The target is a HEPN AbiU2-like domain-containing protein from Sphingobacteriaceae, possibly a single domain of the full protein. Its site is a largely helical surface that mixes charged, polar and hydrophobic side chains.

Target sequence: MTEKEKATADIYKMLKDKYPNSILYVMPEQLTKKLKSFMLIREDLSFVTQVTEQLISLKESHNPNDIIEFALWQSIIITYGKCFTDNKAGMSKLEKSLFEKYDKKYQEVHDHLMHLRHSYIAHRDDTVNEQAMVFIKVSKTGHMLDGDTENIIIARKLASPRVRDLKSLIELLQLLIEEADVKIQKNGDKAHNAFLKNYTREQAKSFLVNNMKFD

The binder is a 122-residue nanobody, numbered sequentially along its chain, and it starts as: QVQLVESGGGLVQAGGSLRLSCAASGRTLLIRAMGWFRQAPGKERDIVAAITWSGGRTYYADSVKGRFTISRDNAKNTVYLQMNSLKPEDTAVYYCNAGEWYNGRYVSGDSWGQGTQVTVSS

Backbone model:
């Protein structure tokens, strides 16, 4: 039994225990793919919101940590971008056109995050997220050609955004969670109505949770 | 870790008005929606009104539509309930809740205020 099959079996047991006086059906995949897509997008947006709040909290703490801050920032960029990017499973995504009804500032934040995401996936491009500098140090009494010189080499990842910019990102994320909820409600209603319309009681027996088997 | 403090309750004659306030503090950046609930003695706590943090969606219970208005002030992290044309049936303890909108409805969260008493006399 795969890990996914074990997790599914645990969910069925939990639901049977929670609703012992009810009959439970698993909705068929063809009715729920859009609904499931936006459920997962909402979960990702919730995760990004929480990580962004944690990054703000870390930046405001007595113990800042550039490595952790940068790791959290990368997680934000990658997970955010997932909500707007095509995937192998053919799952639905949020569309950039949703920004047409909002203040232009939100599309600008979105475009910046998507640009940063492409920079992390692409080869080493000239980006704002990393820096390398090389200097020649010369003593004040020396001359460059006198041999009193040495290289100073600095390479580092750049800092994550300021707290003000991260708070603006939370505003965007809250808007996107509301957009995802609209999609969840719409597609949930469609799936519910389609299930009731498309299946007789006899046909629906194959969807009964009690009839599901895992090896 | 959101703390909620209600205020503005009191005694008012039928037909009168009150404005309730709910001030949020703590981790307010994670608030997605706020709701007002009320509980009369011996009854369950019922939703009265709710608003998304963006202000884009509102909900009102049928018993208060047209009389109550929920609003928010972003700068103060505060949600308001303007209660007009009050009736004796509106008598209850009013609670503020930090929750979210999910699947087209308000879902209450774990964070509740201590409540404020509203009493409407005949």
């Amino acid at each position: 039994m795969t890990e996914k099959e074990k997790a599914t079996a645990d969910i069925y047991k939990m639901l049977k225990d929670k609703y012992p006086n009810s009959i439970l059906y698993v909705m068929p995949e063809q009715l729920t793919k859009k609904l499931k897509s936006f459920m997962l997008i909402r979960e990702d947006l919730s995760f990004v919101t929480q990580v962004t709040e944690q990054l703000i909290s870390l930046k405001e703490s007595h113990n800042p940590n550039d490595i952790i801050e940068f790791a959290l920032w990368q997680s934000i960029i990658i997970t955010y971008g997932k909500c707007f990017t095509d995937n192998k499973a053919g799952m639905s995504k949020l569309e950039k056109s949703l920004f047409e009804k909002y203040d232009k500032k939100y599309q600008e934040v979105h475009d910046h995050l998507m640009h940063l995401r492409h920079s992390y996936i692409a080869h080493r491009d000239d980006t704002v997220n990393e820096q390398a500098m090389v200097f020649i140090k010369v003593s004040k009494t020396g001359h460059m050609l006198d041999g009193d010189t040495e290289n100073i080499i600095i390479a580092r990842k750049l800092a994550s955004p300021r707290v003000r910019d991260l708070k603006s990102l939370i505003e965007l994320l809250q808007l996107l969670i509301e957009e995802a909820d609209v999609k969840i409600q719409k597609n949930g209603d469609k799936a519910h109505n389609a299930f009731l319309k498309n299946y007789t009681r006899e046909q629906a027996k194959s969807f009964l949770v009690n009839n599901m088997k895992f090896d | 870790q959101v703390q909620l403090v209600e205020s503005g309750g009191g005694l008012v004659q039928a037909g009168g008005s009150l404005r309730l306030s709910c001030a949020a503090s703590g981790r307010t950046l994670l608030i997605r929606a706020m709701g007002w609930f009320r509980q009369a003695p011996g009854k369950e706590r019922d939703i009265v009104a709710a608003i998304t943090w963006s202000g884009g969606r509102t909900y009102y219970a049928d018993s208060v539509k047209g009389r109550f208005t929920i609003s928010r002030d972003n700068a103060k992290n505060t949600v308001y309930l303007q209660m007009n044309s009050l009736k004796p049936e509106d008598t209850a303890v009013y609670y503020c809740n930090a929750g979210e909108w999910y699947n087209g409805r308000y879902v209450s969260g774990d964070s509740w205020g201590q409540g404020t008493q509203v009493t409407v006399s005949s």

Every structure and binding outcome here is a computed prediction, not a measurement. Each round changes the parent, meaning the best design so far, and is compared with it.

Round 1 changes Glu100 to Ile and Tyr102 to Trp in the binder's CDR3. Both old residues meet the target's Arg42, Glu100 through a salt bridge and Tyr102 through packing. The predicted call is much worse. No reliable pose emerges. Isoleucine cannot pair with arginine's charge, a plausible cost, though this round alone cannot separate the changes.

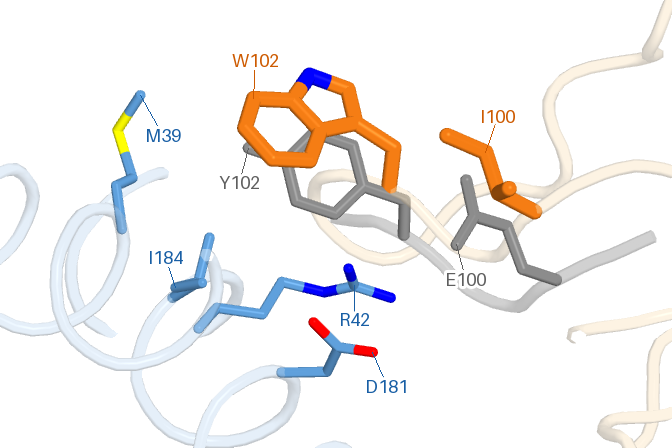
Tyr102 to Trp and Glu100 to Ile near the target's Met39, Arg42, Asp181 and Ile184, with old side chains gray, new ones orange and target residues blue. The close-ups each come from a single predicted structure, whose polar contacts are dashed; only those that persist from model to model count as bonds in the text.

Round 2 changes only Tyr102, the ring lying against the target's Arg42, to Trp. With this change, the binder is expected to bind more tightly, and it becomes the parent. The larger ring keeps Arg42 and reaches the target's Ile184, probably burying more nonpolar surface. Elsewhere, the binder's Trp53 gains packing on Glu171, Gln174 and Leu175, while Arg57 and Asn103 lose their bonds to the target's Asp181. The result points to Ile100 as the liability in round 1.

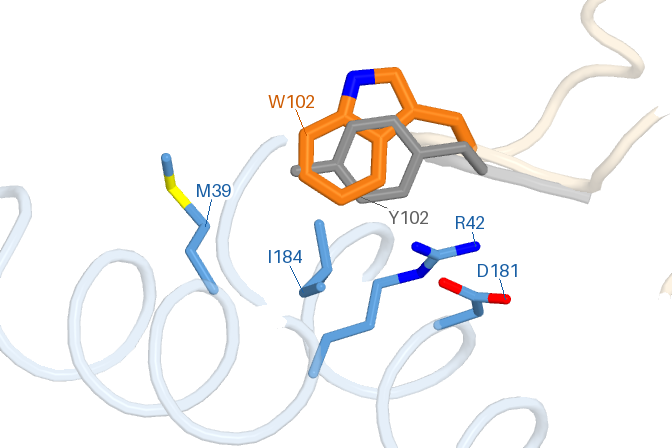
Tyr102 to Trp beside the target's Met39, Arg42, Asp181 and Ile184.

Round 3 changes Leu29 to Gly, Thr52 to Tyr, Ser54 to Leu and Gly104 to Asn. Leu29 in CDR1 packs against the target's Glu53 and Ile170, and Ser54 in CDR2 hydrogen-bonds to Glu178. Thr52 and Gly104 only graze Glu178 and Gln185, respectively. This variant is predicted to be a far weaker binder than the parent. It has no dependable pose, and lost packing, lost hydrogen bonding or crowding could each contribute.

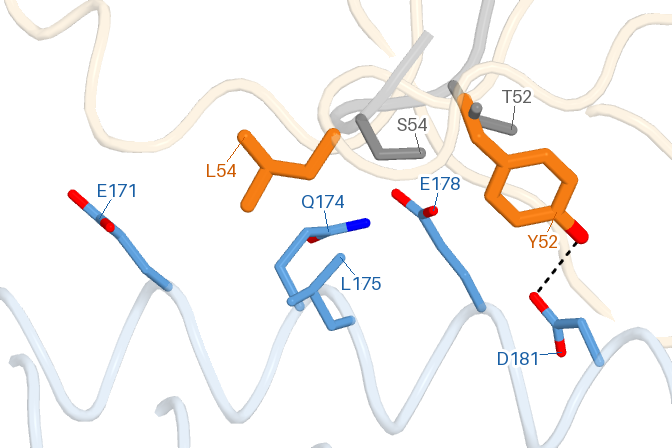
Ser54 to Leu and Thr52 to Tyr near the target's Gln174, Leu175, Glu178 and Asp181.

Round 4 changes Arg27 to Gly, Leu29 to Gln, Leu30 to Tyr and Ile31 to Val, all in CDR1. Arg27 forms a salt bridge with the target's Glu53, the leucines cover Thr49, Gln50, Glu53 and Ile170, and the backbones of Leu29 and Ile31 bond to Gln174. The predicted binding outlook is strongly negative. The model cannot place the binder with confidence, perhaps because a charge pair and the leucine packing are disturbed together.

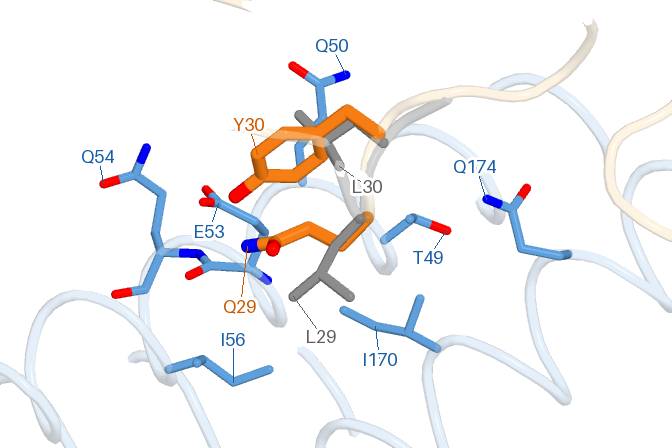
Leu30 to Tyr and Leu29 to Gln, overlaid on the parent's pose near the target's Thr49, Glu53, Ile170 and Gln174.

Round 5 changes Gly104, a CDR3 residue that just brushes the target's Gln185, to Ser. The computed call is much worse, with no trustworthy pose. So slight a contact does not explain this. The loop may need a backbone shape that glycine adopts easily, or may lack room for a side chain.

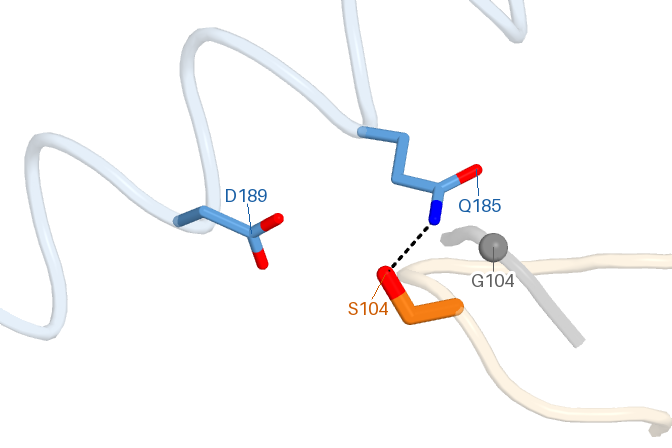
Gly104 to Ser near the target's Gln185 and Asp189.

Round 6 changes Ile31 to Arg and Ser54 to Tyr. Ile31 bonds to the target's Gln174 through its backbone, and Ser54 bonds to Glu178 through both backbone and hydroxyl. With these changes, the binder is expected to bind far less tightly. Its placement becomes uncertain. Either larger side chain could crowd the helix carrying those target residues.

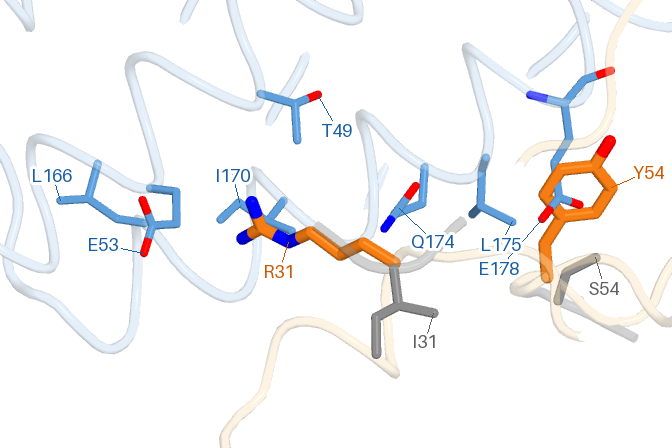
Ser54 to Tyr and Ile31 to Arg, overlaid on the parent's pose near the target's Ile170, Gln174, Leu175 and Glu178.

Round 7 changes Ser54 to Met and Glu100 to Ala, the binder's partners for the target's Glu178 and Arg42. The variant is modelled as much weaker than the parent and finds no convincing pose. Both a hydroxyl and a charge are gone, and either loss might be enough.

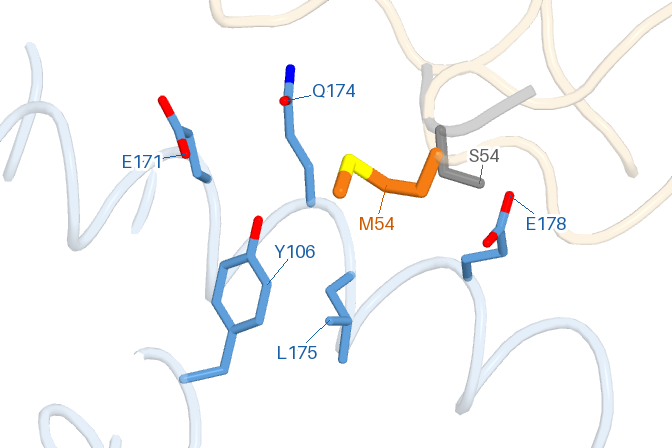
Ser54 to Met near the target's Glu171, Gln174, Leu175 and Glu178.

Round 8 changes Glu100 to Asp and Asn103 to Ser. Glu100 pairs with the target's Arg42, while Asn103 lightly touches Ile184 and Gln185. The predicted outlook is positive, and both changes carry forward. Asp100 keeps the salt bridge, and the backbones at 103 and 104 regain hydrogen bonds to the target's Asp181. The shorter side chains may let CDR3 seat better, though neither can be credited alone.

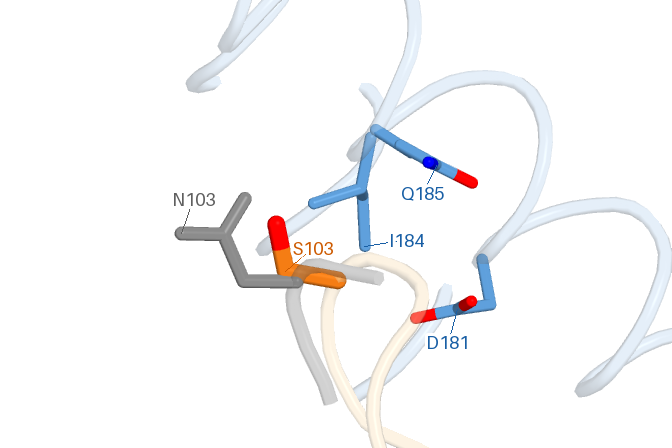
Asn103 to Ser beside the target's Asp181, Ile184 and Gln185.

Round 9 changes Leu30 to His and Arg32 to Trp in CDR1. Leu30 rests on the target's Thr49 and Glu53. Arg32 hydrogen-bonds to Ser46 and packs on it and Ile177, despite lying near the like-charged Arg42. The predicted call is much worse, and no pose is well supported. Any relief of repulsion seems outweighed, perhaps because rigid rings fit poorly where flexible chains lay.

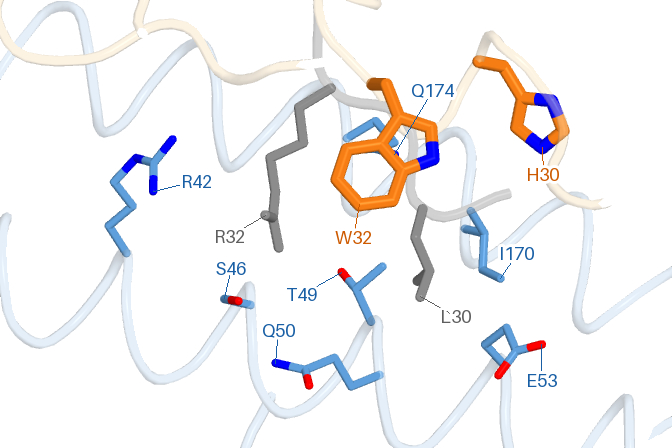
Arg32 to Trp and Leu30 to His, overlaid on the parent's pose near the target's Arg42, Ser46, Thr49 and Glu53.

Round 10 changes Ser54, whose hydroxyl and backbone bond to the target's Glu178, to Ile. With Ile54, the binder is expected to bind far less tightly. Isoleucine keeps the backbone bond and packs on the target's Glu171, Gln174 and Leu175, but the hydroxyl bond disappears. The binder's Trp53 also loses its hold on Glu171, Gln174 and Glu178. The added bulk appears to displace a useful neighbor, suggesting that a small polar residue suits this spot, in keeping with the Leu, Tyr and Met variants.

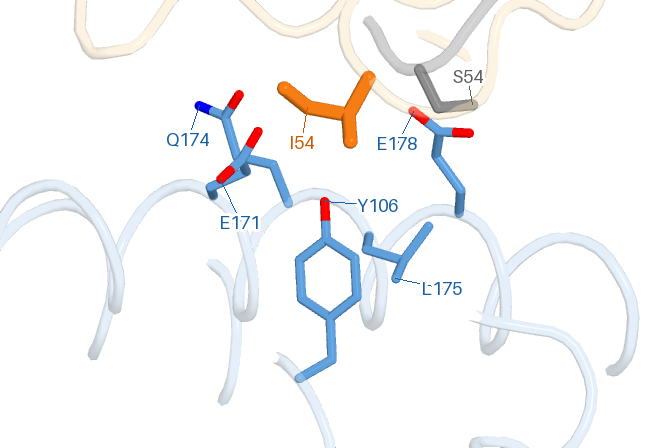
Ser54 to Ile among the target's Glu171, Gln174, Leu175 and Glu178.

Round 11 changes Arg57 to Asn and Asp100 to Tyr. Arg57 in CDR2 hydrogen-bonds to the target's Gln185, and Asp100 pairs with Arg42. This variant is predicted to be far weaker than the parent, with no settled pose. Removing the acid at 100 is again a likely cause, though the shorter reach of Asn57 may also matter.

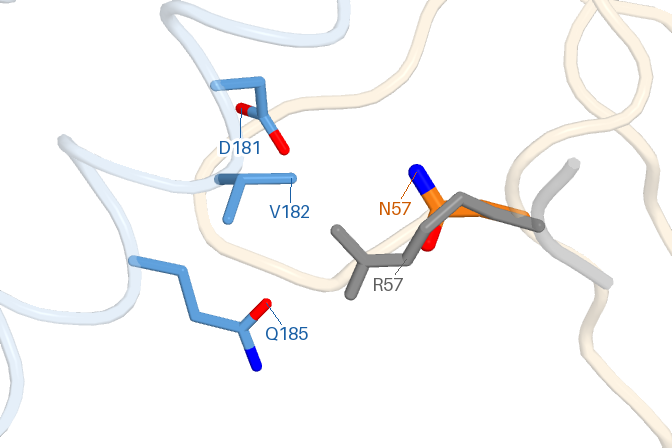
Arg57 to Asn, overlaid on the parent's pose near the target's Asp181, Val182 and Gln185.

Round 12 changes Trp53 to Tyr, Gly56 to Lys, Trp102 to Phe and Ser103 to Asn. Trp53 packs on the target's Glu171 and Gln174, Gly56 has no steady contact, Trp102 covers Arg42 and Ile184, and Ser103 bonds to Asp181 through its backbone. The computed outlook is positive, and this becomes the parent. Phe102 adds the target's Met39 to its packing. Tyr53 gives up Glu171 but keeps Gln174 and a backbone bond to Glu178, Lys56 grazes the target's Tyr102, and Asn103 keeps the Asp181 bond. A better nonpolar fit for Phe102 is one possible reason, but no change is tested alone.

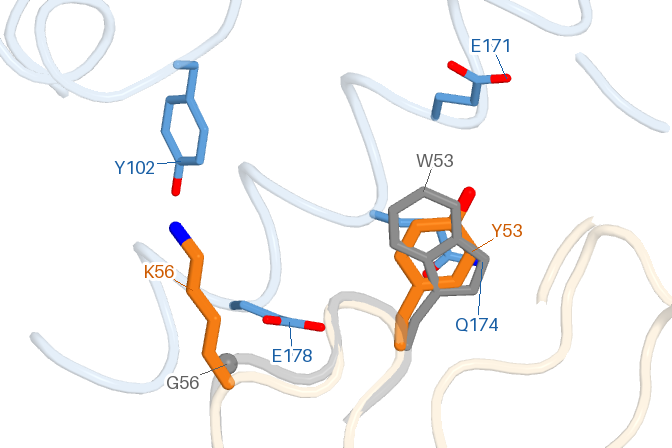
Trp53 to Tyr and Gly56 to Lys near the target's Tyr102, Glu171, Gln174 and Glu178.

Round 13 changes Leu29 to Phe, Leu30 to Phe, Thr52 to Ala and Asn103 to Lys. The leucines span the target's Thr49, Gln50, Glu53 and Ile170, Thr52 skims Glu178, and Asn103's backbone bonds to Asp181. The predicted call is much worse, without a credible pose. The rings may be too bulky for CDR1, but the other changes could share the blame.

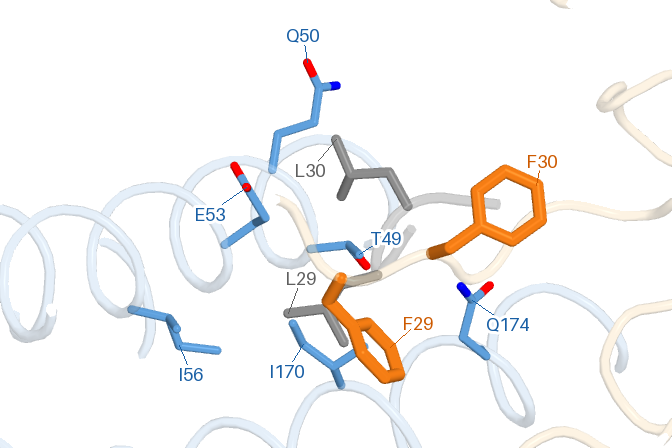
Leu29 to Phe and Leu30 to Phe, overlaid on the parent's pose near the target's Thr49, Gln50, Glu53 and Ile170.

Round 14 changes Leu30, which lies on the target's Thr49, Gln50 and Glu53, to Gln. With Gln30, the binder is expected to bind less tightly. Glutamine keeps those contacts and adds a hydrogen bond to Glu53, while the binder's Arg32 stops packing on Ser46. The new bond probably fails to repay the cost of taking a polar amide out of water.

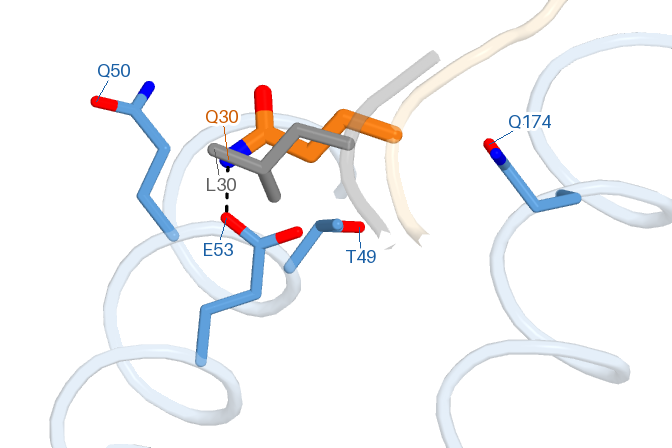
Leu30 to Gln against the target's Thr49, Gln50 and Glu53.

Round 15 changes Leu30 to Asn and Arg57 to Tyr. Leu30 packs as before, and Arg57 bonds to the target's Gln185. The variant is modelled as weaker than the parent. Asn30 no longer reaches Gln50, and Tyr57 trades the hydrogen bond for packing on Val182. The binder's Arg27 and Leu29 both lose the target's Glu53, and its Lys56 comes near the target's like-charged Lys101. A loosened CDR1 may explain the drop, though either change could contribute.

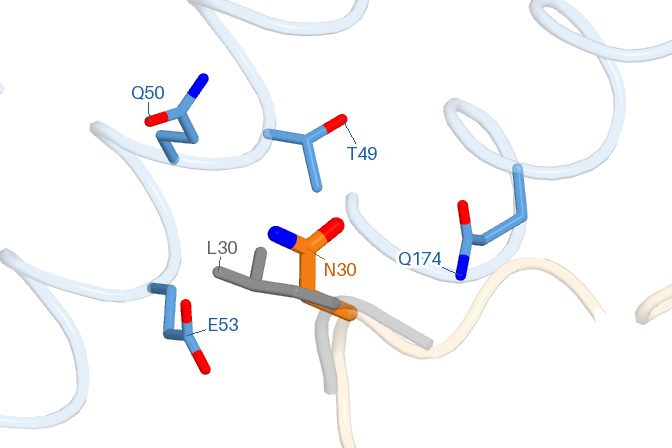
Leu30 to Asn near the target's Thr49, Gln50 and Glu53.

The best design overall comes from round 12. It differs from the start by Trp53 to Tyr, Gly56 to Lys, Glu100 to Asp and Tyr102 to Phe, and is predicted to bind far better, with a confidently modelled interface.

Final sequence: QVQLVESGGGLVQAGGSLRLSCAASGRTLLIRAMGWFRQAPGKERDIVAAITYSGKRTYYADSVKGRFTISRDNAKNTVYLQMNSLKPEDTAVYYCNAGDWFNGRYVSGDSWGQGTQVTVSS

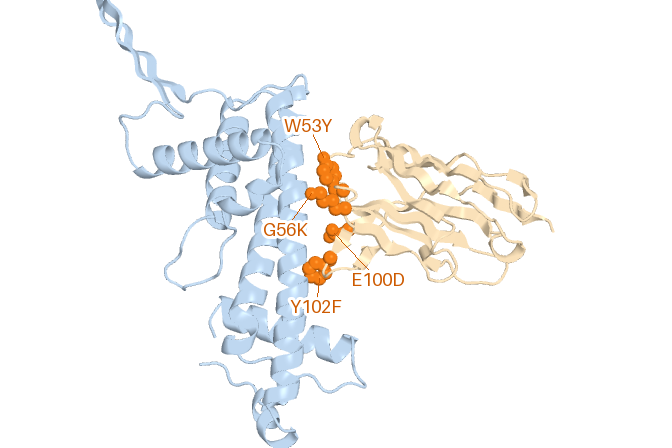
The final complex, with the target pale blue, the binder pale orange and side chains that differ from the start as orange spheres.

For this target, the predictions favor an acid at binder position 100 to pair with Arg42, and an aromatic ring at 102 that also reaches the target's Ile184 and Met39. They favor glycine at 104, in a loop whose backbone bonds to Asp181, and a small hydrogen-bonding serine at 54 facing Glu178, beside an aromatic at 53. In CDR1, leucine at 30 suits the target's Thr49, Gln50 and Glu53 better than glutamine does. The binder's Arg27, Leu29, Arg32 and Arg57 are also worth keeping, though they are only ever changed alongside other residues. The predictions argue against losing the charge at 100, adding bulk at 54 or 104, and putting rings or polar amides in place of the CDR1 leucines.